Mutating an antibody Fv against excinuclease ABC subunit C

The target was excinuclease ABC subunit C from Candidatus Giovannonibacteria, possibly a single domain of it: MYFVYVLQSQKDGIIHIGSTGNVEKRLLAHNAGKVSYTKHKKPWQLIYREEVRDKHRAFSLERFYKTPQGQSILKKKIESKSQA

The starting Fv, with its heavy chain (HC) and light chain (LC) each numbered sequentially, was: VH: EVQLQQSGPELVQPGASVKISCKTSGYTFTSSTVHWVKQSHGKSLEWIGGIQPLNGRASYKQSFKDKATLTVDKSSSTAYMELNSLTSEDSAVYYCATQSLLYWGQGTLVTVSA VL: DILLTQSPAILSVSPGERVSFSCRASQSIYDFLHWFQQRINGSPRLLIEYATSSLSGIPSRFSGSGSGTDFTLTINSVESEDIADYYCQQDVGQPETFGSGTKLEIK

In silico complex, binder last:
């Protein structure tokens, strides 16, 4: 299984969207400062995840959620579903 | 091999409650939301809700929020759905499925008799 | 809620015929439309995801097309084992919803 996930910075509230095969391990890497583009905004909280069948689909969905239309849909999904 | 094994058929009286189990195997239980779906006889499928096994948090379709309660037992990799205050309108087959809806349980028939 | 309207309710065809199942969404769901087969006494089986992508092990006679609001599932040469109900489902809107279904009968 693969996942699209959403982190919220506890420093300033900014959102990070990514994809991974292991959300727990990836979150630990972000919070350990091992990811250069997110290290300055740690600590991060996982606020959403969505299962997808494979890596290719996860990348496509991640890219969609980064568009204006996808952001609107993702916001509604976060608000209407249980937090991760 | 991923499997979702549901509990057997239930014949119950109006006003009673029923608790359906969904035992999972072949994947990491905490990595996927478990969804629950209702199918009344001769009718389409209707999403009831989903539960995240890692944290026990559930979400529900508004029409089921006062009807269904979703829980999990991580130690047994089992999800549960309890239906309360049963009426004849609750007679249906109930399915559990993984978040991607790729893997489904065999269904549990609930019949509410007069 | 996003309404998925499937038509027709029943398709009755001979073996070897080409058939198409229609699914229409009440608003754009982009390509977030998935097709399921359900045989009598069976659980739903995912055939096509994201409008056009067949799952592993699905016979090549099944194909999906469309985007936005209009989607089609096609069987290019129907076989007797294809007797089933067919459902579309969307997972971009909340809540997730299913279409009303189309029953395929073989004559």
């Amino acid at each position: 299984m693969y996942f699209v996930y959403v982190l919220q910075s506890q420093k300033d509230g900014i959102i990070h969207i990514g994809s991974t095969g292991n959300v727990e391990k990836r979150l630990l890497a972000h919070n350990a400062g091992k990811v250069s583009y997110t290290k300055h905004k740690k600590p991060w909280q996982l606020i959403y995840r969505e299962e997808v069948r494979d890596k290719h689909r996860a990348f496509s969905l991640e890219r969609f959620y980064k568009t204006p239309q996808g952001q609107s849909i993702l916001k509604k999904k976060i608000e209407s579903k249980s937090q991760a | 091999e991923v499997q979702l094994q549901q509990s057997g058929p239930e014949l119950v009286q109006p006003g009673a409650s029923v608790k359906i189990s969904c035992k999972t195997s072949g994947y990491t239980f905490t990595s996927s939301t478990v969804h629950w779906v209702k199918q009344s006889h001769g009718k389409s499928l209707e999403w009831i809700g989903g539960i995240q096994p890692l944290n026990g948090r559930a979400s529900y379709k508004q029409s089921f929020k006062d009807k269904a309660t979703l829980t999990v037992d991580k130690s047994s990799s089992t999800a549960y759905m309890e239906l309360n205050s049963l009426t004849s309108e609750d007679s249906a087959v109930y399915y559990c499925a993984t978040q991607s809806l790729l893997y489904w349980g065999q269904g549990t028939l609930v019949t509410v008799s007069a | 809620d996003i309404l998925l309207t499937q038509s027709p309710a029943i398709l009755s065809v001979s073996p070897g015929e080409r058939v198409s199942f229609s699914c229409r969404a009440s608003q754009s769901i982009y390509d977030f439309l998935h097709w399921f087969q359900q045989r009598i006494n069976g659980s739903p089986r995912l055939l096509i995801e994201y409008a056009t992508s067949s799952l592993s092990g699905i016979p090549s006679r099944f194909s999906g097309s469309g985007s936005g609001t209009d989607f089609t599932l096609t069987i290019n040469s129907v076989e007797s084992e294809d007797i089933a109900d067919y459902y579309c489902q969307q997972d971009v809107g909340q809540p997730e919803t299913f279409g009303s279904g189309t029953k395929l009968e073989i004559k």

Every structure and binding outcome here was computed, and none was measured.

The first candidate carried HC Gln99→Asn in CDR-H3. The glutamine had rested against target Glu50 and Glu51 and hydrogen-bonded with the latter. What the mutation produced was essentially unaltered predicted binding, so the starting Fv remained the template, the best design so far. The shorter asparagine gave up those contacts while its backbone bonded to target Arg53, possibly an even trade.

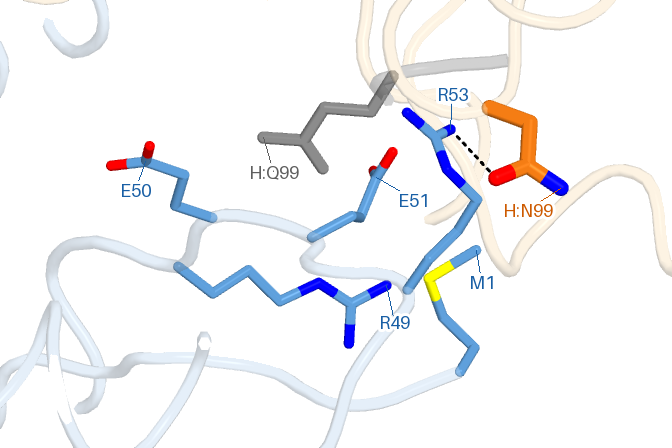
HC Gln99→Asn, with the old side chain gray, the new one orange, and target residues including Glu50, Glu51 and Arg53 blue. Only one of the repeated predictions is pictured each time, with dashes for its possible hydrogen bonds; only those that persist from model to model count as bonds in the text.

The next candidate paired HC Gln99→Gly with HC Ser100→Leu. Like the glutamine, the serine had touched target Glu51, also bonding to it through the backbone. The pair was classified as strongly affinity-enhancing in the prediction and became the template. Both new residues made backbone hydrogen bonds to target Arg53, and the leucine lay across target Glu51, Val52 and Arg53. It plausibly covered the valine and the nonpolar stems of its charged neighbors while glycine let the loop adjust, although neither mutation was isolated.

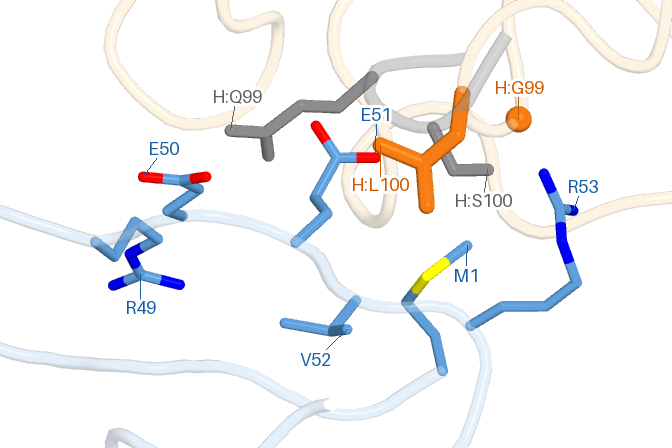
HC Ser100→Leu and HC Gln99→Gly beside target Glu50, Glu51, Val52 and Arg53.

HC Arg57→Ser in CDR-H2 came with LC Tyr50→Ala in CDR-L2. The arginine had only grazed target Lys81, while the tyrosine had leaned on target Arg57. The predicted binding outlook was positive, and both mutations were kept. Neither small replacement made much contact. LC Tyr30 settled against target Gln69, while LC Asp91 and LC Gln94 lost contacts with target Lys77. Removing bulk, or a positive charge near a lysine, may have helped, but the contacts gave no clear explanation.

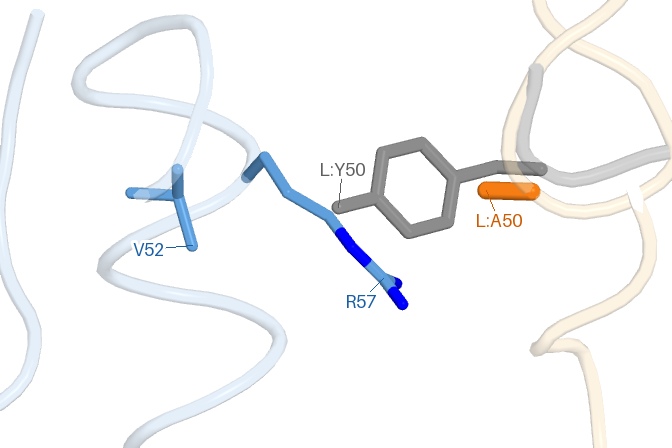
LC Tyr50→Ala with target Val52 and Arg57.

Another candidate combined HC Gln52→Tyr and HC Ser59→Glu in CDR-H2. The glutamine had skimmed the target's tail from Lys81 to Ala84, and the serine had no consistent partner. For this pair, the computed binding verdict was unfavorable, and the template stood. The tyrosine reached target Phe3 and Arg49, and the glutamate met target Lys81. However, the pose shifted and LC contacts with target Arg53, Gln69 and Ile73 were lost, which perhaps outweighed the local gains.

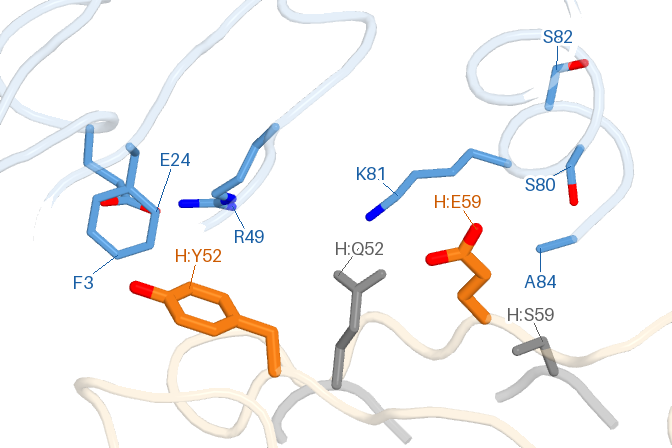
HC Gln52→Tyr and HC Ser59→Glu with target Phe3, Arg49 and Lys81.

HC Thr33→Ser in CDR-H1 was tried with HC Leu100→Gln. The threonine had bonded to target Glu51 through both backbone and side chain, and the leucine had covered target Glu51 to Arg53. What these mutations produced was much weaker predicted binding, and neither was kept. Serine preserved the threonine's bonds. Glutamine bonded to the backbone of target Glu51 but no longer lay against target Val52 and Arg53, and LC Glu49 came near the like-charged target Asp54. The likeliest reading was that a polar bond could not replace leucine's nonpolar fit.

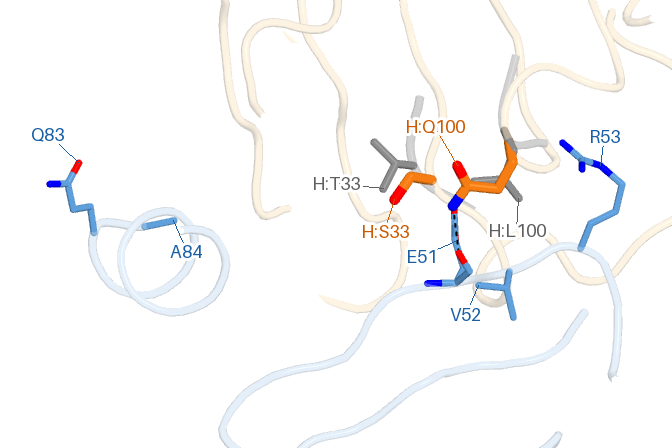
HC Leu100→Gln and HC Thr33→Ser near target Glu51, Val52 and Arg53.

HC His35→Met in CDR-H1 and HC Gly50→Leu in CDR-H2 changed two residues without any lasting target contact. The mutant's computed classification was strongly affinity-reducing, so it was set aside. The replacements made no lasting contact either, yet HC Gly99 and HC Leu100 lost their backbone bonds to target Arg53. Altered packing inside the antibody may have disturbed CDR-H3.

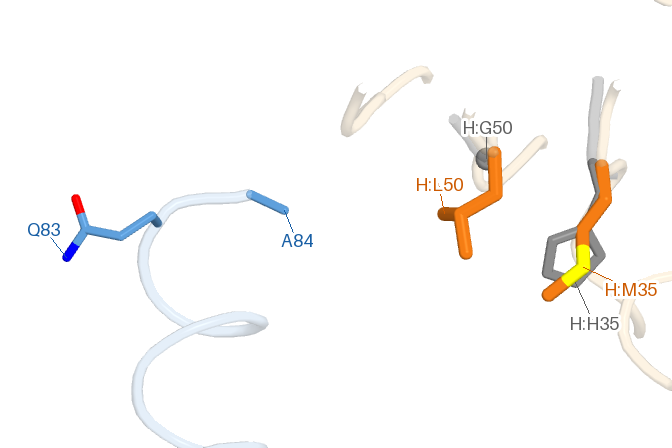
HC His35→Met and HC Gly50→Leu with target Gln83 and Ala84.

LC Tyr30→Met replaced a CDR-L1 ring that had sat against Phe64, Gln69 and Ile73 on the target's helices. The modelled binding outlook was positive, and this became the template. Methionine kept only the contact with target Phe64, and the pose shifted. HC Gln52 now bonded to the backbone of target Arg49, and HC Ser57 and HC Ala58 to that of target Ser82. In exchange, HC Leu100 lost its bond to target Arg53, HC Leu102 left that residue, and LC Phe32 left target Phe64. The slimmer, flexible side chain probably allowed a seating that engaged CDR-H2.

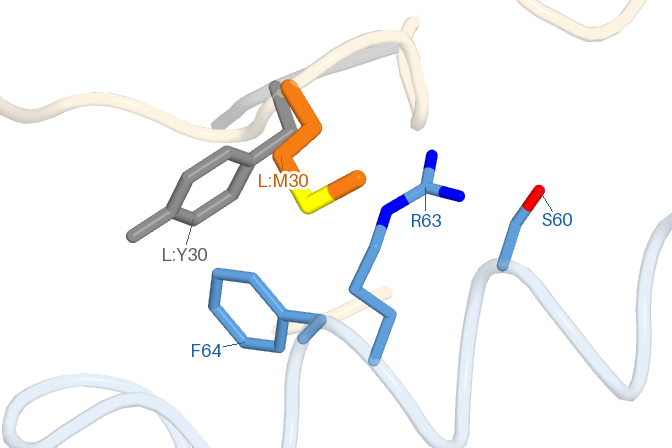
LC Tyr30→Met near target Ser60, Arg63 and Phe64, with the old binder laid onto the new pose.

HC Leu100→Asn was tested alone. In the shifted pose, the leucine had contacted target Met1 as well as Glu51, Val52 and Arg53. Here the predicted binding verdict was strongly unfavorable, and leucine stayed. Asparagine merely brushed that patch, HC Ser32 lost its bond to target Glu51, and CDR-H2 lost bonds to target Ser82. A polar residue of similar shape apparently could not fill leucine's role as a hydrophobic anchor.

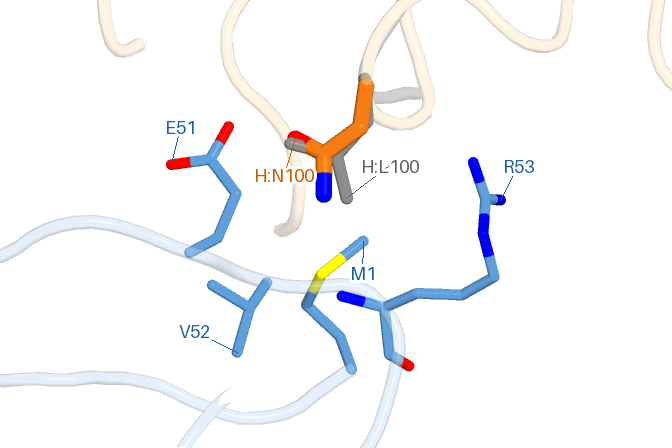
HC Leu100→Asn with target Met1, Glu51, Val52 and Arg53.

HC Ser57→Arg was then combined with HC Leu100→Ala. The serine had bonded to the backbone of target Ser82, and the leucine had covered the patch around target Val52. The result was much weaker predicted binding, leaving the template unchanged. Arginine lay against target Ala84, HC Ala58 lost its bonds to target Ser82, and the new alanine scarcely reached target Arg53. Given the asparagine result, losing leucine was the likelier cause.

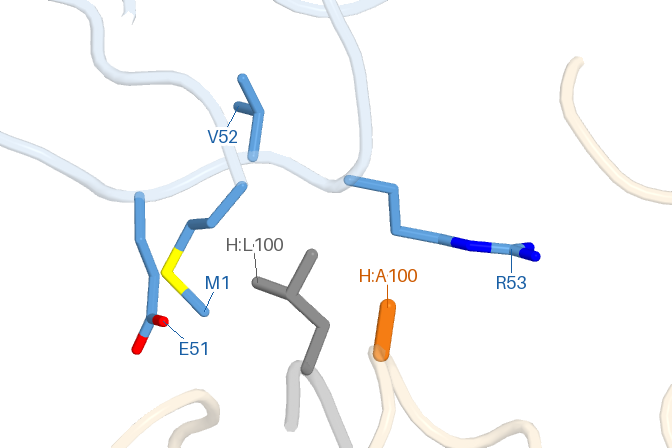
HC Leu100→Ala with target Met1, Glu51, Val52 and Arg53.

HC Ser32→Asn in CDR-H1 and LC Asp31→Tyr in CDR-L1 replaced, respectively, a hydrogen-bond partner of target Glu51 and a salt-bridge partner of target Arg57. This mutant was classified as roughly neutral for predicted affinity and was not adopted. Asparagine made only faint contact, but tyrosine lay against target Arg57 and Ser60 and bonded to the serine. LC Glu49 picked up a salt bridge to target Arg57, so gains and losses may have cancelled.

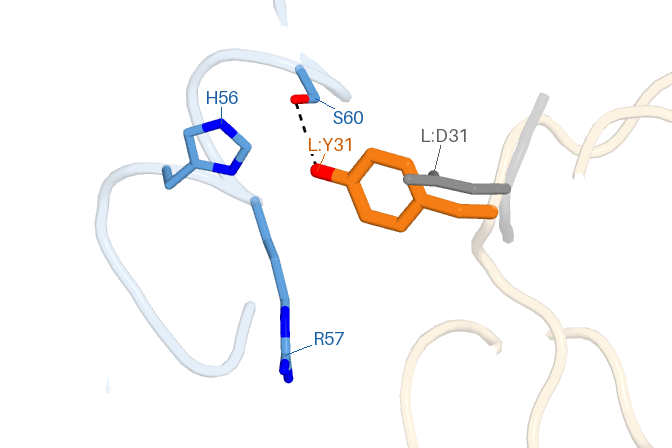
LC Asp31→Tyr beside target His56, Arg57 and Ser60.

LC Gln94→Tyr changed a CDR-L3 residue that had lain along target Lys76, Lys77 and Ser80, with a backbone bond to Lys76. The computed binding outlook was about neutral, and glutamine stayed. Tyrosine covered the same helical stretch and bonded to target Ser80 instead, suggesting that this surface accepted either side chain.

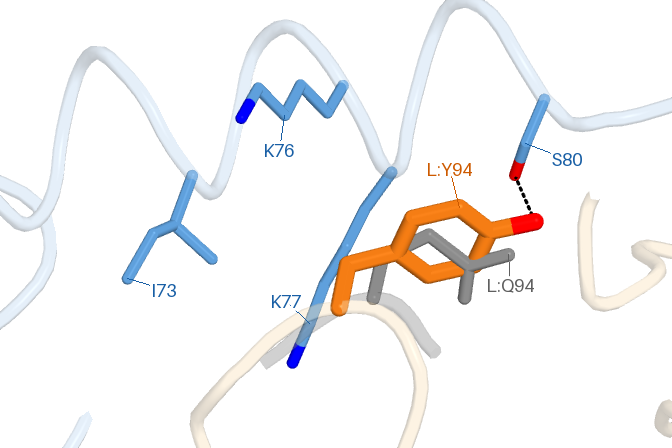
LC Gln94→Tyr with target Ile73, Lys76, Lys77 and Ser80.

HC Ser57→Arg was also paired with LC Gln94→Leu, altering the partners of target Ser82 and of that same helical stretch. Looking at these two, the predicted binding verdict was about neutral, and the template held. Arginine bonded to the backbone of target Ser80, while leucine stayed against both target lysines, presumably along their hydrocarbon stems. Both positions seemed fairly tolerant.

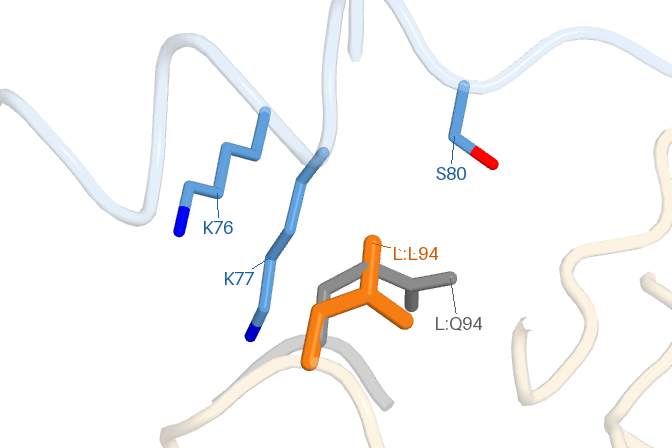
LC Gln94→Leu with target Lys76, Lys77 and Ser80.

HC Leu100→Ala with LC Gln94→Ala shortened the side chains lying on the target's Val52 patch and its Lys76 to Ser80 stretch. What the pair produced was far weaker modelled binding, and it was dropped. The HC alanine touched only target Arg53 and the LC alanine only target Lys77, while HC Ser32 lost its bond to target Glu51. The missing leucine was again the main suspect, though both truncations could have contributed.

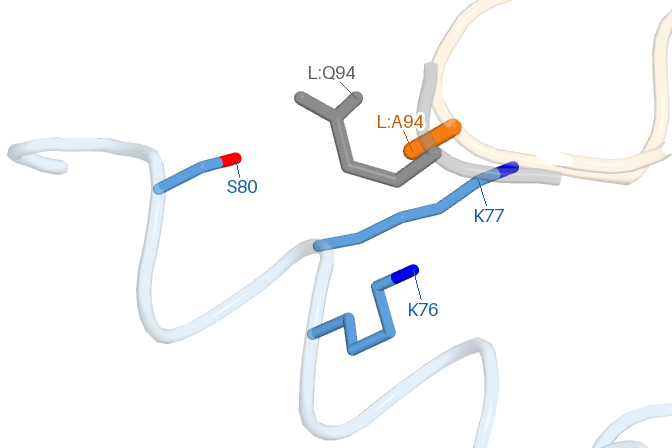
LC Gln94→Ala with target Lys76, Lys77 and Ser80.

LC Gly93→Thr added a side chain in CDR-L3 where glycine had lightly touched target Ile73 and Lys77. Its predicted classification was strongly affinity-reducing, so glycine stayed. Threonine pressed against target Ile73, and earlier contacts with target Arg53 and Phe64 returned, but HC Gln52 and HC Ala58 lost their bonds to target Arg49 and Ser82. The branched residue may have strained the loop or nudged CDR-H2 away from its partners.

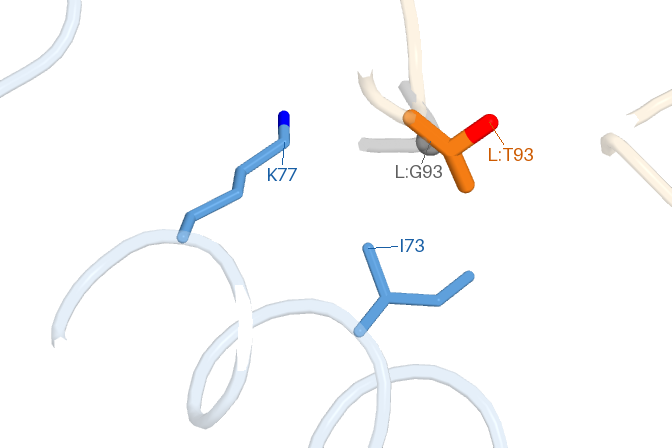
LC Gly93→Thr beside target Ile73 and Lys77.

HC Leu100→Ala was next joined by LC Ala50→Tyr. In the template, the leucine spanned the target's Val52 patch and the alanine rested on target Arg57. The predicted binding outlook was strongly negative, and neither was carried forward. Tyrosine touched target Arg57 and bonded to the backbone of target Arg53, but the HC alanine held only target Arg53, and bonds to target Ser82 and Gln69 were lost. The added LC contact apparently could not make up for the leucine.

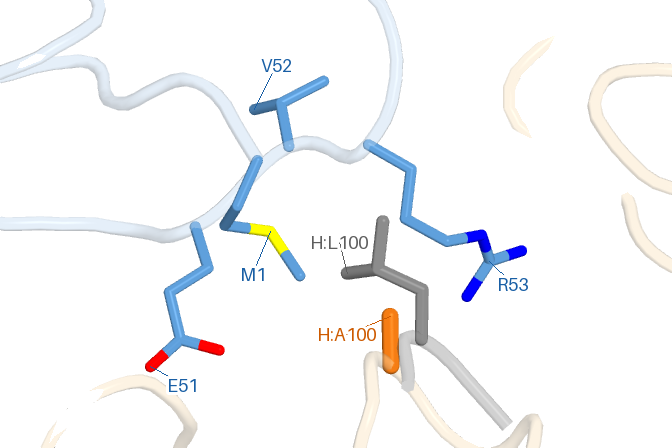
HC Leu100→Ala near target Met1, Glu51, Val52 and Arg53.

HC Leu100→Trp with LC Asp31→Tyr put aromatic rings in place of the leucine on the target's Val52 patch and the aspartate paired with target Arg57. For this combination, the computed binding verdict was strongly unfavorable, and the template was retained. Tryptophan reached only target Val52 and Arg53, tyrosine found no stable partner, and HC Ser32 and HC Thr33 lost their bonds to target Glu51. Since the tyrosine had been tolerated in another pairing, an oversized tryptophan was the more plausible cause.

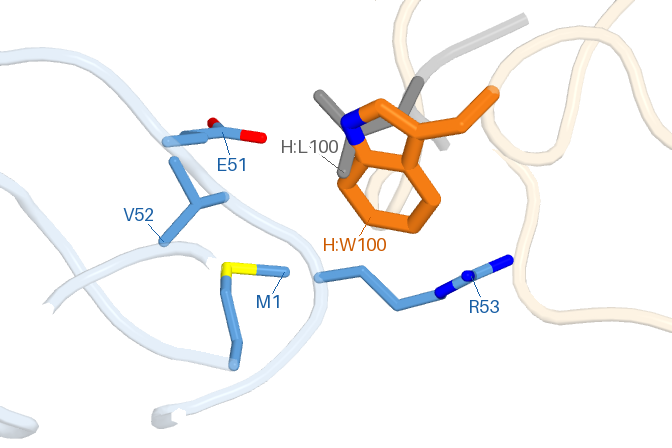
HC Leu100→Trp with target Met1, Glu51, Val52 and Arg53.

The best design overall carried HC Arg57→Ser, HC Gln99→Gly, HC Ser100→Leu, LC Tyr30→Met and LC Tyr50→Ala. It had a confidently modelled interface and was predicted to bind far better than the start. Its sequence was: VH: EVQLQQSGPELVQPGASVKISCKTSGYTFTSSTVHWVKQSHGKSLEWIGGIQPLNGSASYKQSFKDKATLTVDKSSSTAYMELNSLTSEDSAVYYCATGLLLYWGQGTLVTVSA VL: DILLTQSPAILSVSPGERVSFSCRASQSIMDFLHWFQQRINGSPRLLIEAATSSLSGIPSRFSGSGSGTDFTLTINSVESEDIADYYCQQDVGQPETFGSGTKLEIK

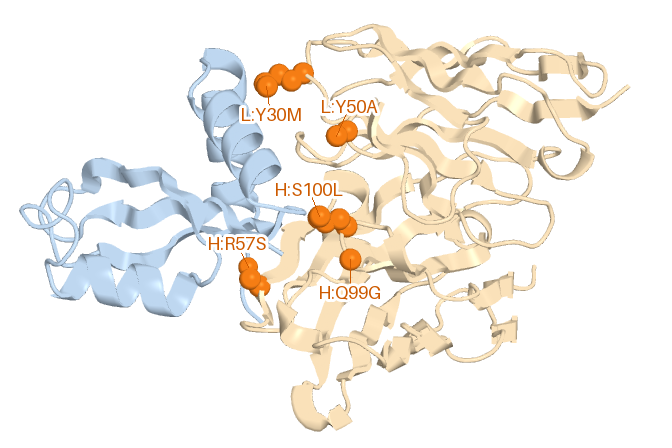
The whole final complex, with the target pale blue, the binder pale orange and the side chains that differ from the start as orange spheres.

Above all, the predictions favored a medium-sized hydrophobic residue at HC 100, where leucine covered target Met1, Glu51, Val52 and Arg53. Around it, the hydroxyls of HC Ser32 and HC Thr33 held target Glu51, the HC Gly99 backbone and acidic LC Glu49 held target Arg53, and CDR-H2 bonded to the target backbone at Arg49 and Ser82. On the helices, the preferred design set flexible LC Met30 against target Phe64, with acidic LC Asp31, aromatic LC Phe32 and small LC Ala50 around target Arg57. HC 57 appeared to accept serine or arginine, and LC 94 glutamine, tyrosine or leucine.

The predictions disfavored every candidate that replaced HC Leu100, whether with a small, polar or much larger residue. They also argued against threonine in place of LC Gly93, tyrosine and glutamate together at HC 52 and HC 59, and methionine and leucine together in place of HC His35 and HC Gly50, even though those two had no lasting contact with the target.